# Side-chain replacements in a nanobody against a Spartinivicinus DUF6916 protein

The nanobody covered a surface of its target, a DUF6916 family protein from Spartinivicinus, built mainly from β-strands. Phenylalanine, valine and isoleucine side chains formed a hydrophobic patch there, with polar groups nearby.

Target sequence: MLATLTHQDFNKEINTPFIIKTNKSELILELAEVKVLRKAQGENQRDQFSLLFKGDAECFLPQQIYQLNHEIMGELSLFLVPVGRDHQSDHIQEGAYLYEAVFT

Starting nanobody: QVQLQESGGGLVQAGGSLRLSCAASGSISSFFLSGWYRQAPGKEREFVAGIFNNDYTIYADSVKGRFTISRDNDTVYLQMNSLKPEDTAVYYCAAIEAENGLVSEITEYWGQGTQVTVSS

The predicted pose of the binder on its target:
Amino acid sequence: MLATLTHQDFNKEINTPFIIKTNKSELILELAEVKVLRKAQGENQRDQFSLLFKGDAECFLPQQIYQLNHEIMGELSLFLVPVGRDHQSDHIQEGAYLYEAVFT
Amino acid sequence: QVQLQESGGGLVQAGGSLRLSCAASGSISSFFLSGWYRQAPGKEREFVAGIFNNDYTIYADSVKGRFTISRDNDTVYLQMNSLKPEDTAVYYCAAIEAENGLVSEITEYWGQGTQVTVSS
Repeated sequence: MLATLTHQDFNKEINTPFIIKTNKSELILELAEVKVLRKAQGENQRDQFSLLFKGDAECFLPQQIYQLNHEIMGELSLFLVPVGRDHQSDHIQEGAYLYEAVFT
Repeated sequence: QVQLQESGGGLVQAGGSLRLSCAASGSISSFFLSGWYRQAPGKEREFVAGIFNNDYTIYADSVKGRFTISRDNDTVYLQMNSLKPEDTAVYYCAAIEAENGLVSEITEYWGQGTQVTVSS
């Protein structure tokens, strides 16, 4: 369940694909980063963390809940916020869209 | 039923600053995510900045370093510095409620919007 997953669980799956199926196609999001935001301060709390996903450069995903499928982690429902592009200042090409999911 | 009311928009010259406020009818700090979105004429609405219930902030690449989001109990703020003509848009406040802290089920609340116009 999403409530029991930790940043350690996702760290194992960095650089692996998470698949979103839409009415028109399958979209691949690659897990690019796991960032710890706040360490747990009690035994009934989980460390807070964020995930950064890298999509493609052509298909934009608006902010909403998406159903992701992953070979190891199974089906996940994640709220994704589009935060920009993976585009360095010296690149001419448009970069892949980036999305953040935050666990608090 | 939560209601959001934006204020602080207006006309400003390029390089100037504005501070937007979003007052909530309830405690804004209880929402999973509160933030600002904008829509320029003929464009899709885009994310600008957000603050989570644990005070973590995220920003769109286009505004990093220029905009700062903050909040108190019932108001979220957007300090906009070094404004550019491309920042011209209607700015919307939104608050995202997550049931029992689960991000797999959310409810979105939106304000009516406030116009920001940056002249060159």

All structures and binding outcomes described here were computed, and none was measured. Numbering is sequential along each chain and follows no antibody scheme.

At the start, binder Phe32, Ile96 and Ile106 gathered around target Phe79. The binder's CDR2 covered target Val102 and hydrogen-bonded to Lys35, Gln48, Glu100 and Thr104, while its framework met target Gln63, Val81 and Val83. Each candidate was made from, and compared with, the best design so far, called the parent.

## 1. F52Y/L102W

F52Y/L102W came out level with the parent in the prediction and was not kept. In CDR2, Tyr52 rested against target Val102 as phenylalanine had. In CDR3, the larger Trp102 kept leucine's contact with target Ala3 and also reached Leu2, but the pair brought no net benefit.

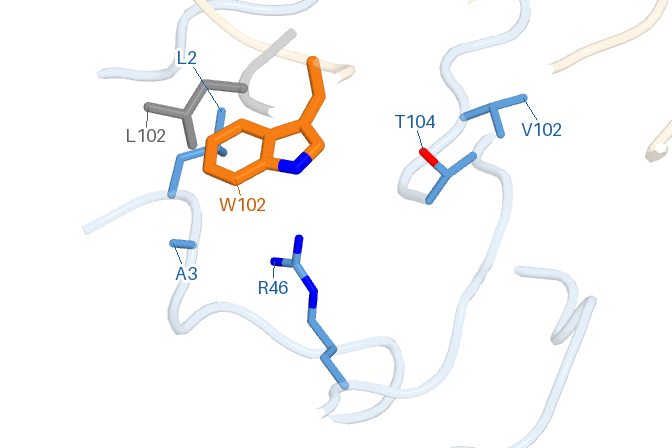
L102W is shown near target Leu2, Ala3 and Arg46, with the old side chain gray, the new one orange and target residues blue. Each close-up shows one of several predicted models, with close polar atoms joined by dashes; the description keeps to bonds found in a majority of the models.

## 2. L102Y/S104I

The CDR3 pair L102Y/S104I came out ahead in the prediction and became the parent. Tyr102 extended leucine's contact with target Ala3 to Leu2 in the same helix, while Ile104, like serine, only grazed target Ile65. Binder Val103 settled against target Ile65 and Phe79, and binder Ile96 left Phe79. Since tryptophan had also reached Leu2, this repacking may have mattered, though neither replacement could be credited alone.

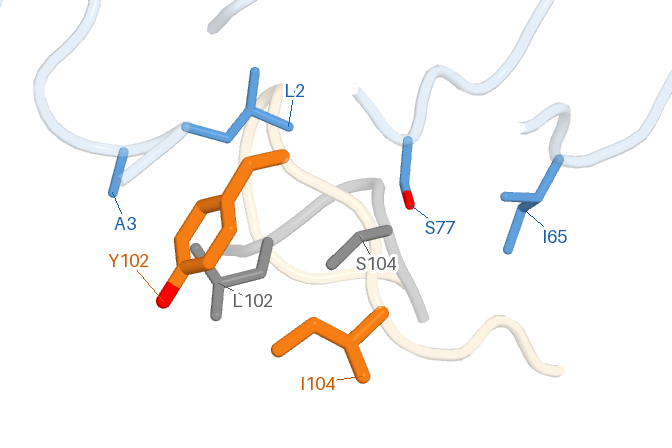
L102Y/S104I is shown with target Leu2, Ala3, Ile65 and Ser77.

## 3. Y102A/I104G

With Y102A/I104G, the design fell far behind in the prediction. Binder Ala102 lost tyrosine's hold on target Leu2 and Ala3, and Gly104 remained marginal to target Ile65. Binder Val103 moved from target Ile65 and Phe79 to Leu2, while binder Ile96 returned to Phe79. Removing a ring and adding a flexible glycine plausibly unsettled CDR3.

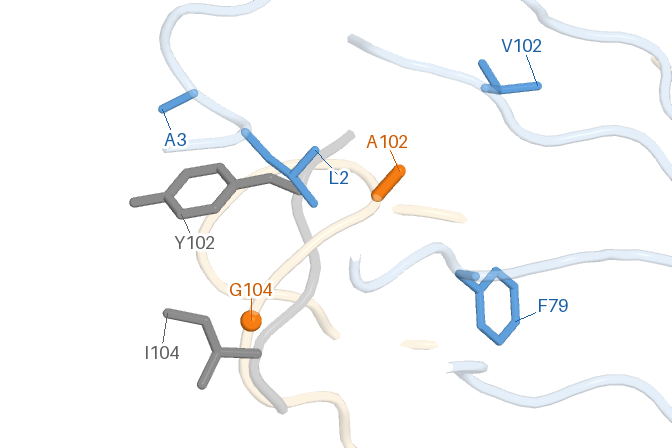
Y102A/I104G appears beside target Leu2, Ala3, Phe79 and Val102.

## 4. Y56T

The prediction put Y56T, in CDR2, far behind the parent. Tyr56 had lain across target Leu37, Ser50, Glu100 and Val102, hydrogen-bonding to Glu100. The candidate could not be placed reliably, so its contacts were unknown. Threonine retains a hydroxyl but was probably too short to cover these strands and reach the carboxylate.

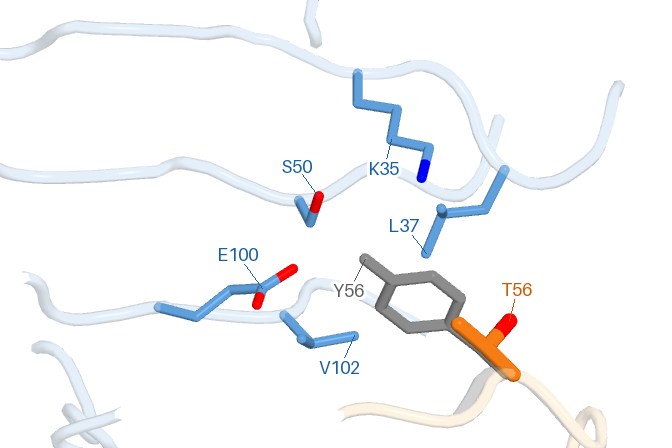
Y56T is laid onto the parent's pose near target Leu37, Ser50, Glu100 and Val102.

## 5. N100A

N100A, in CDR3, finished far behind in the prediction. Asn100 had only brushed target Thr104, yet the alanine version yielded no dependable model of the complex. The contacts did not explain so large a loss, although asparagine may have supported the loop's shape.

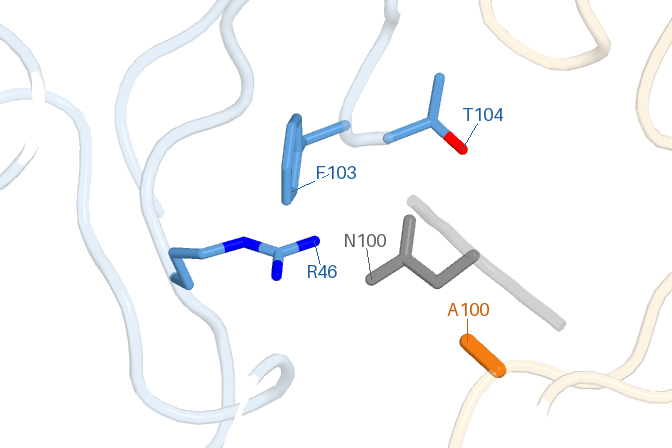
N100A is superimposed on the parent's pose beside target Arg46, Phe103 and Thr104.

## 6. N53R/I58L

The CDR2 candidate N53R/I58L trailed by a wide margin in the prediction. In the parent, Asn53 hydrogen-bonded to target Thr104 and Ile58 leaned on target Val81; the candidate's position on the target was uncertain. Either arginine's length and charge or leucine's different branching could have spoiled the fit.

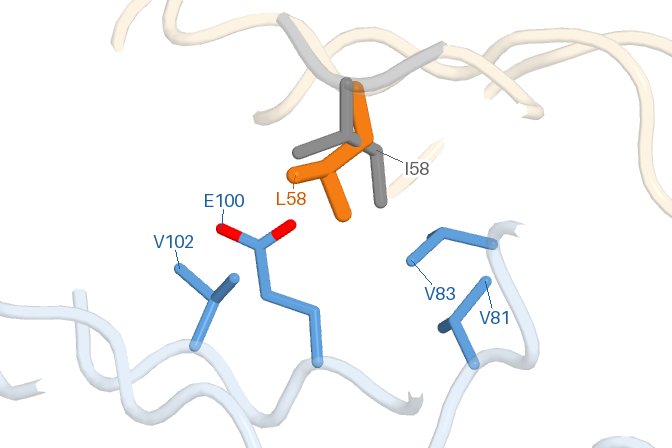
I58L is overlaid on the parent's pose with target Val81, Val83, Glu100 and Val102.

## 7. L33Y

L33Y, in CDR1, came out far behind in the prediction. Leucine had scarcely reached target Phe79 and Val81, whereas tyrosine pressed against them, and binder Ile96 regained Phe79. However, framework Asp61 lost its backbone hydrogen bond with target Val83. The larger ring may have shifted the binder, trading that pairing for local packing.

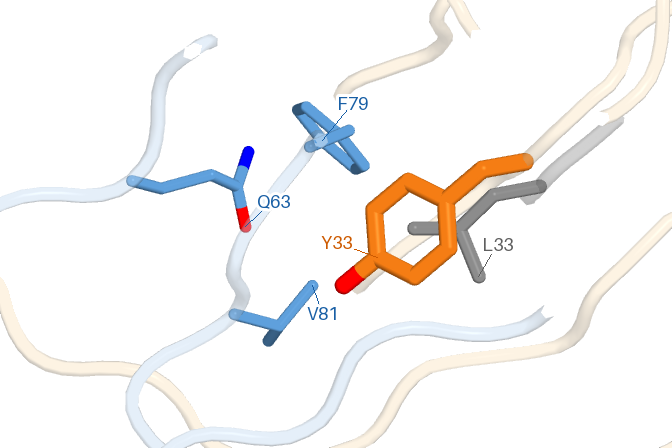
L33Y is drawn with target Gln63, Phe79 and Val81.

## 8. F32Y/G101A

F32Y/G101A moved ahead in the prediction and was carried forward. In the parent's CDR1, Phe32 had touched target Thr104; Tyr32 instead met Phe79 and hydrogen-bonded to the backbone of target Val102. In CDR3, Gly101 had made little contact, but alanine formed backbone hydrogen bonds with target Phe79 and Val102 and nestled against target Ala101, Val102 and Phe103.

Binder Asn100 and Tyr102 also gained target Phe103, and Tyr102 reached target Leu78. Packing was lost between binder Tyr56 and target Glu100, and between binder Val103 and target Phe79. The added hydroxyl and a less flexible loop probably improved the seating, but their contributions were not separated.

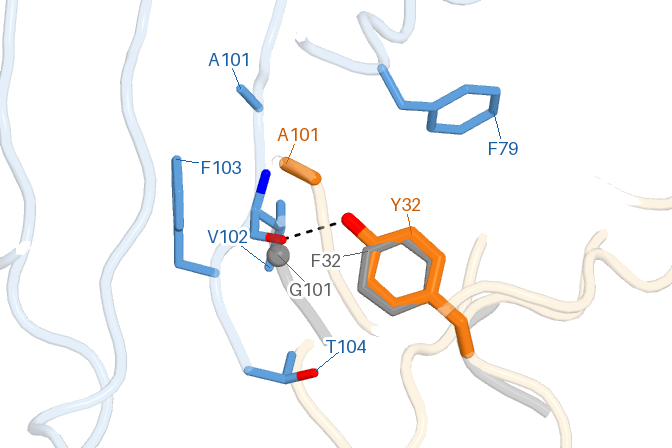
F32Y/G101A is shown with target Phe79, Ala101, Val102, Phe103 and Thr104.

## 9. V103A

The prediction placed V103A, in CDR3, ahead, making it the new parent. Valine had contacted target Ile65 and hydrogen-bonded through its backbone to Ser77. Alanine only skimmed those residues, and binder Tyr102 lost target Leu78. These losses did not account for the gain; removing a β-branched side chain may have eased strain in the loop.

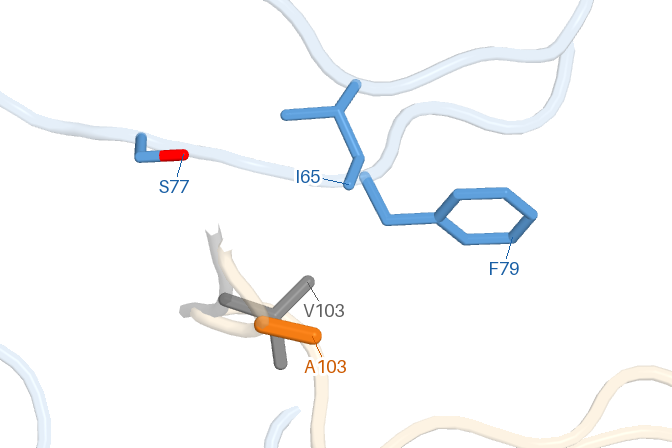
V103A appears with target Ile65, Ser77 and Phe79.

## 10. Y56P/I106V

Y56P/I106V came out behind in the prediction. Binder Pro56 kept target Leu37 and met Gln48, but gave up tyrosine's contacts with Ser50 and Val102 and its hydrogen bond to Glu100. Binder Asn54 lost target Gln48 and Thr104, although binder Ile58 reached Val102. In CDR3, Val106 preserved isoleucine's contacts with target Ile65 and Phe79, making disruption of CDR2 the likelier cause.

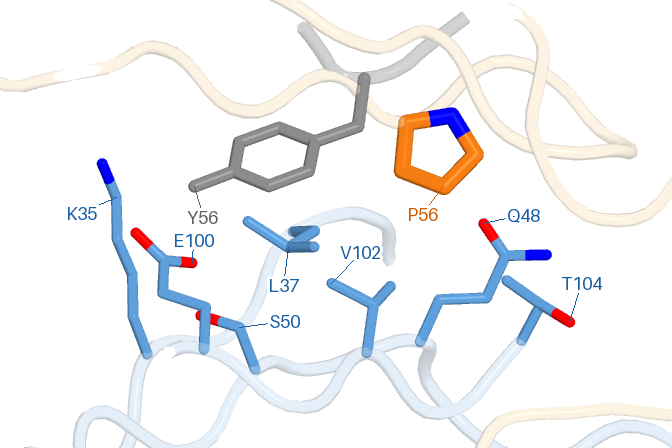
Y56P is shown among target Leu37, Gln48, Ser50, Glu100 and Val102.

## 11. N54F/A101G

N54F/A101G left the design far behind in the prediction. Binder Phe54 spread over target Leu37, Arg38, Gln48, Val102 and Thr104 but lacked asparagine's hydrogen bonds to Arg38 and Gln48. Binder Gly101 gave up alanine's packing and its backbone bond with target Phe79, bonding to Thr104 instead. Binder Asn53 lost its bond to Thr104, while binder Tyr102 engaged target Arg46. The new contacts apparently could not replace the old network, and either replacement may have been responsible.

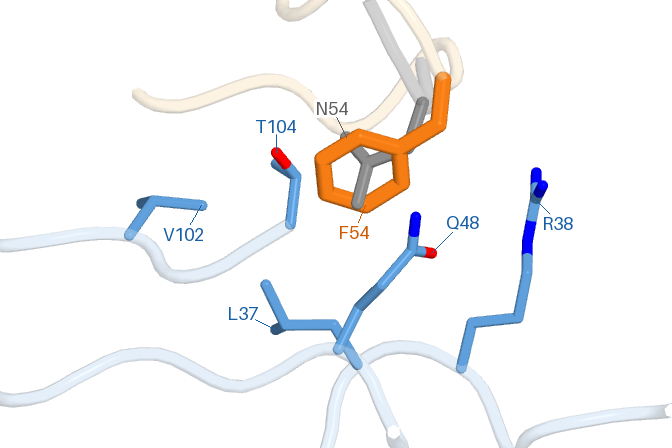
N54F is drawn with target Leu37, Arg38, Gln48, Val102 and Thr104.

## 12. N100T/A103S

The CDR3 candidate N100T/A103S fell behind in the prediction. Thr100 kept asparagine's hydrogen bond to the backbone of target Thr104 but no longer lay against Phe103 and Thr104. Binder Ser103, like alanine, hardly met target Ile65 or Ser77. The lost packing may have outweighed a backbone bond gained between binder Ala101 and target Val102.

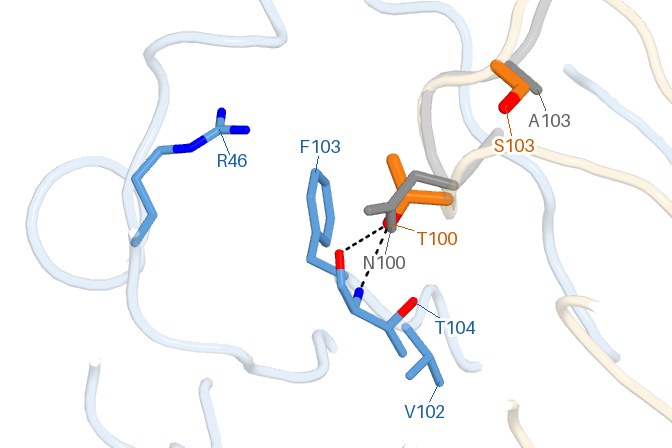
N100T/A103S appears with target Arg46, Val102, Phe103 and Thr104.

## 13. Y59H

Y59H, in CDR2, ran about even in the prediction, and the parent was retained. Tyrosine and histidine each made only glancing contact with target Val83, suggesting a peripheral position. A new contact between binder Leu33 and target Phe79 brought no evident advantage.

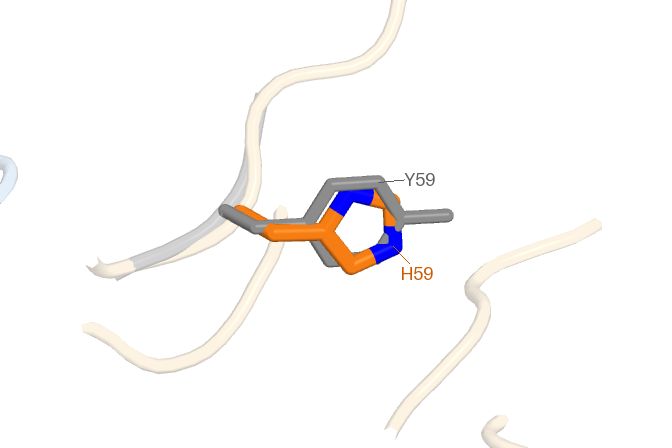
Y59H is shown with no target residue close enough to be drawn.

## 14. Y56W/A101M

In the prediction, Y56W/A101M ended far behind. Binder Tyr56 had covered target Leu37, Ser50 and Val102 while bonding to Glu100, and binder Ala101 had sat against the target strand carrying Phe103. No trustworthy arrangement emerged for the candidate. Both replacements added bulk and tryptophan removed the hydroxyl, so either site could have failed to fit.

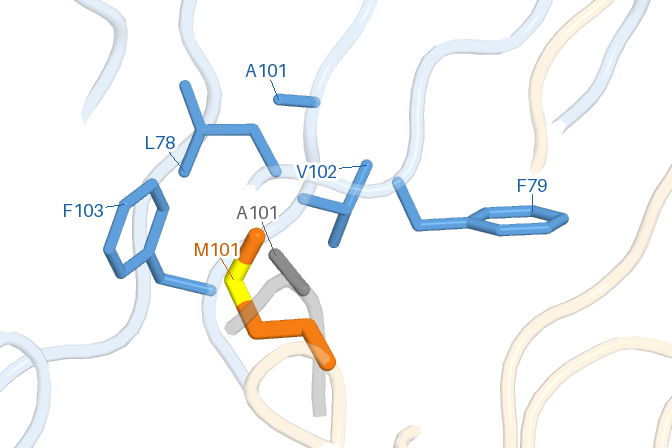
A101M is drawn with target Leu78, Phe79, Ala101, Val102 and Phe103.

## 15. N100L

N100L, in CDR3, came out behind in the prediction. Asparagine had rested on target Phe103 and Thr104 and bonded to the latter's backbone, whereas leucine merely grazed Val102. Binder Ala101 also lost contact with target Ala101. Because leucine is close to asparagine in size, the loss suggested a role for the polar amide.

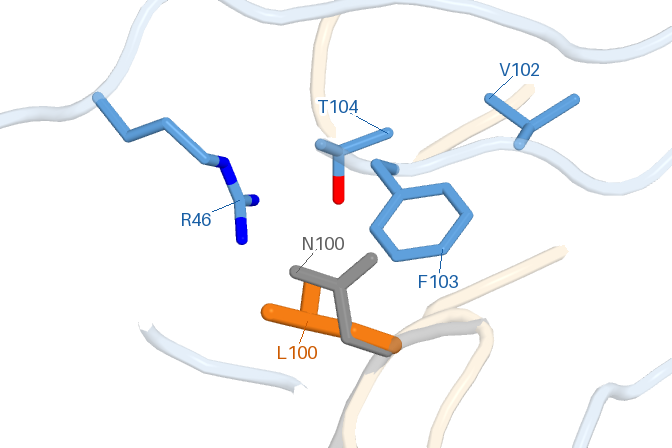
N100L is shown beside target Arg46, Val102, Phe103 and Thr104.

## 16. A101V/I106V

The CDR3 pair A101V/I106V drew level in the prediction and was not adopted. Binder Val101 kept alanine's packing and its backbone bond with target Phe79, and additionally pressed against Leu78 and Phe79. Val106 still met target Ile65 and Phe79. Binder Asn100 gained a hydrogen bond to target Thr104 but lost Phe103. These conservative replacements appeared to be tolerated together.

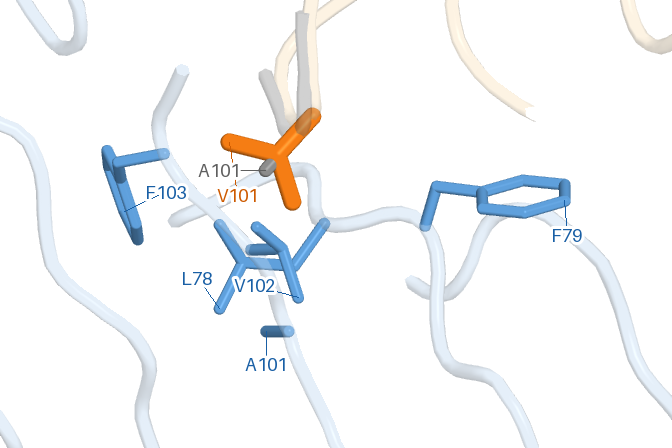
A101V appears among target Leu78, Phe79, Ala101, Val102 and Phe103.

## The resulting design and its interface

The best design was candidate 9, carrying F32Y/G101A/L102Y/V103A/S104I. It came out far ahead of the starting nanobody in the prediction, with a confidently modelled interface.

Final sequence: QVQLQESGGGLVQAGGSLRLSCAASGSISSFYLSGWYRQAPGKEREFVAGIFNNDYTIYADSVKGRFTISRDNDTVYLQMNSLKPEDTAVYYCAAIEAENAYAIEITEYWGQGTQVTVSS

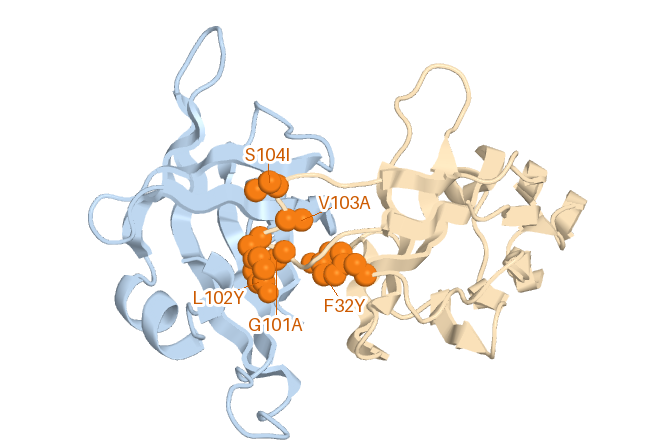
The whole final complex is shown with the target pale blue, the binder pale orange and side chains that differ from the start as orange spheres.

The predictions favored hydrophobic coverage of the target's strands, secured by hydrogen bonds. Binder Tyr32 and Ile106 covered target Phe79, binder Phe47 and Ile58 covered Val81, and binder Phe52 covered Val102. In CDR2, the preferred residues were tyrosine at 56, reaching target Glu100, and asparagines at 53 and 54, bonding to target Thr104 and Gln48. Framework Tyr37 and Asp61, never varied, bonded to target Gln63 and Val83.

In CDR3, the predictions favored asparagine at 100, alanine or valine at 101 with its backbone paired to target Phe79, tyrosine at 102 against target Leu2, Ala3 and Phe103, and a small alanine at 103. They argued against tyrosine at binder position 33 and against replacing Tyr56 or Asn100. Paired replacements also cautioned against bulky residues at binder positions 53 and 54, glycine or methionine at 101, and removal of the ring at 102.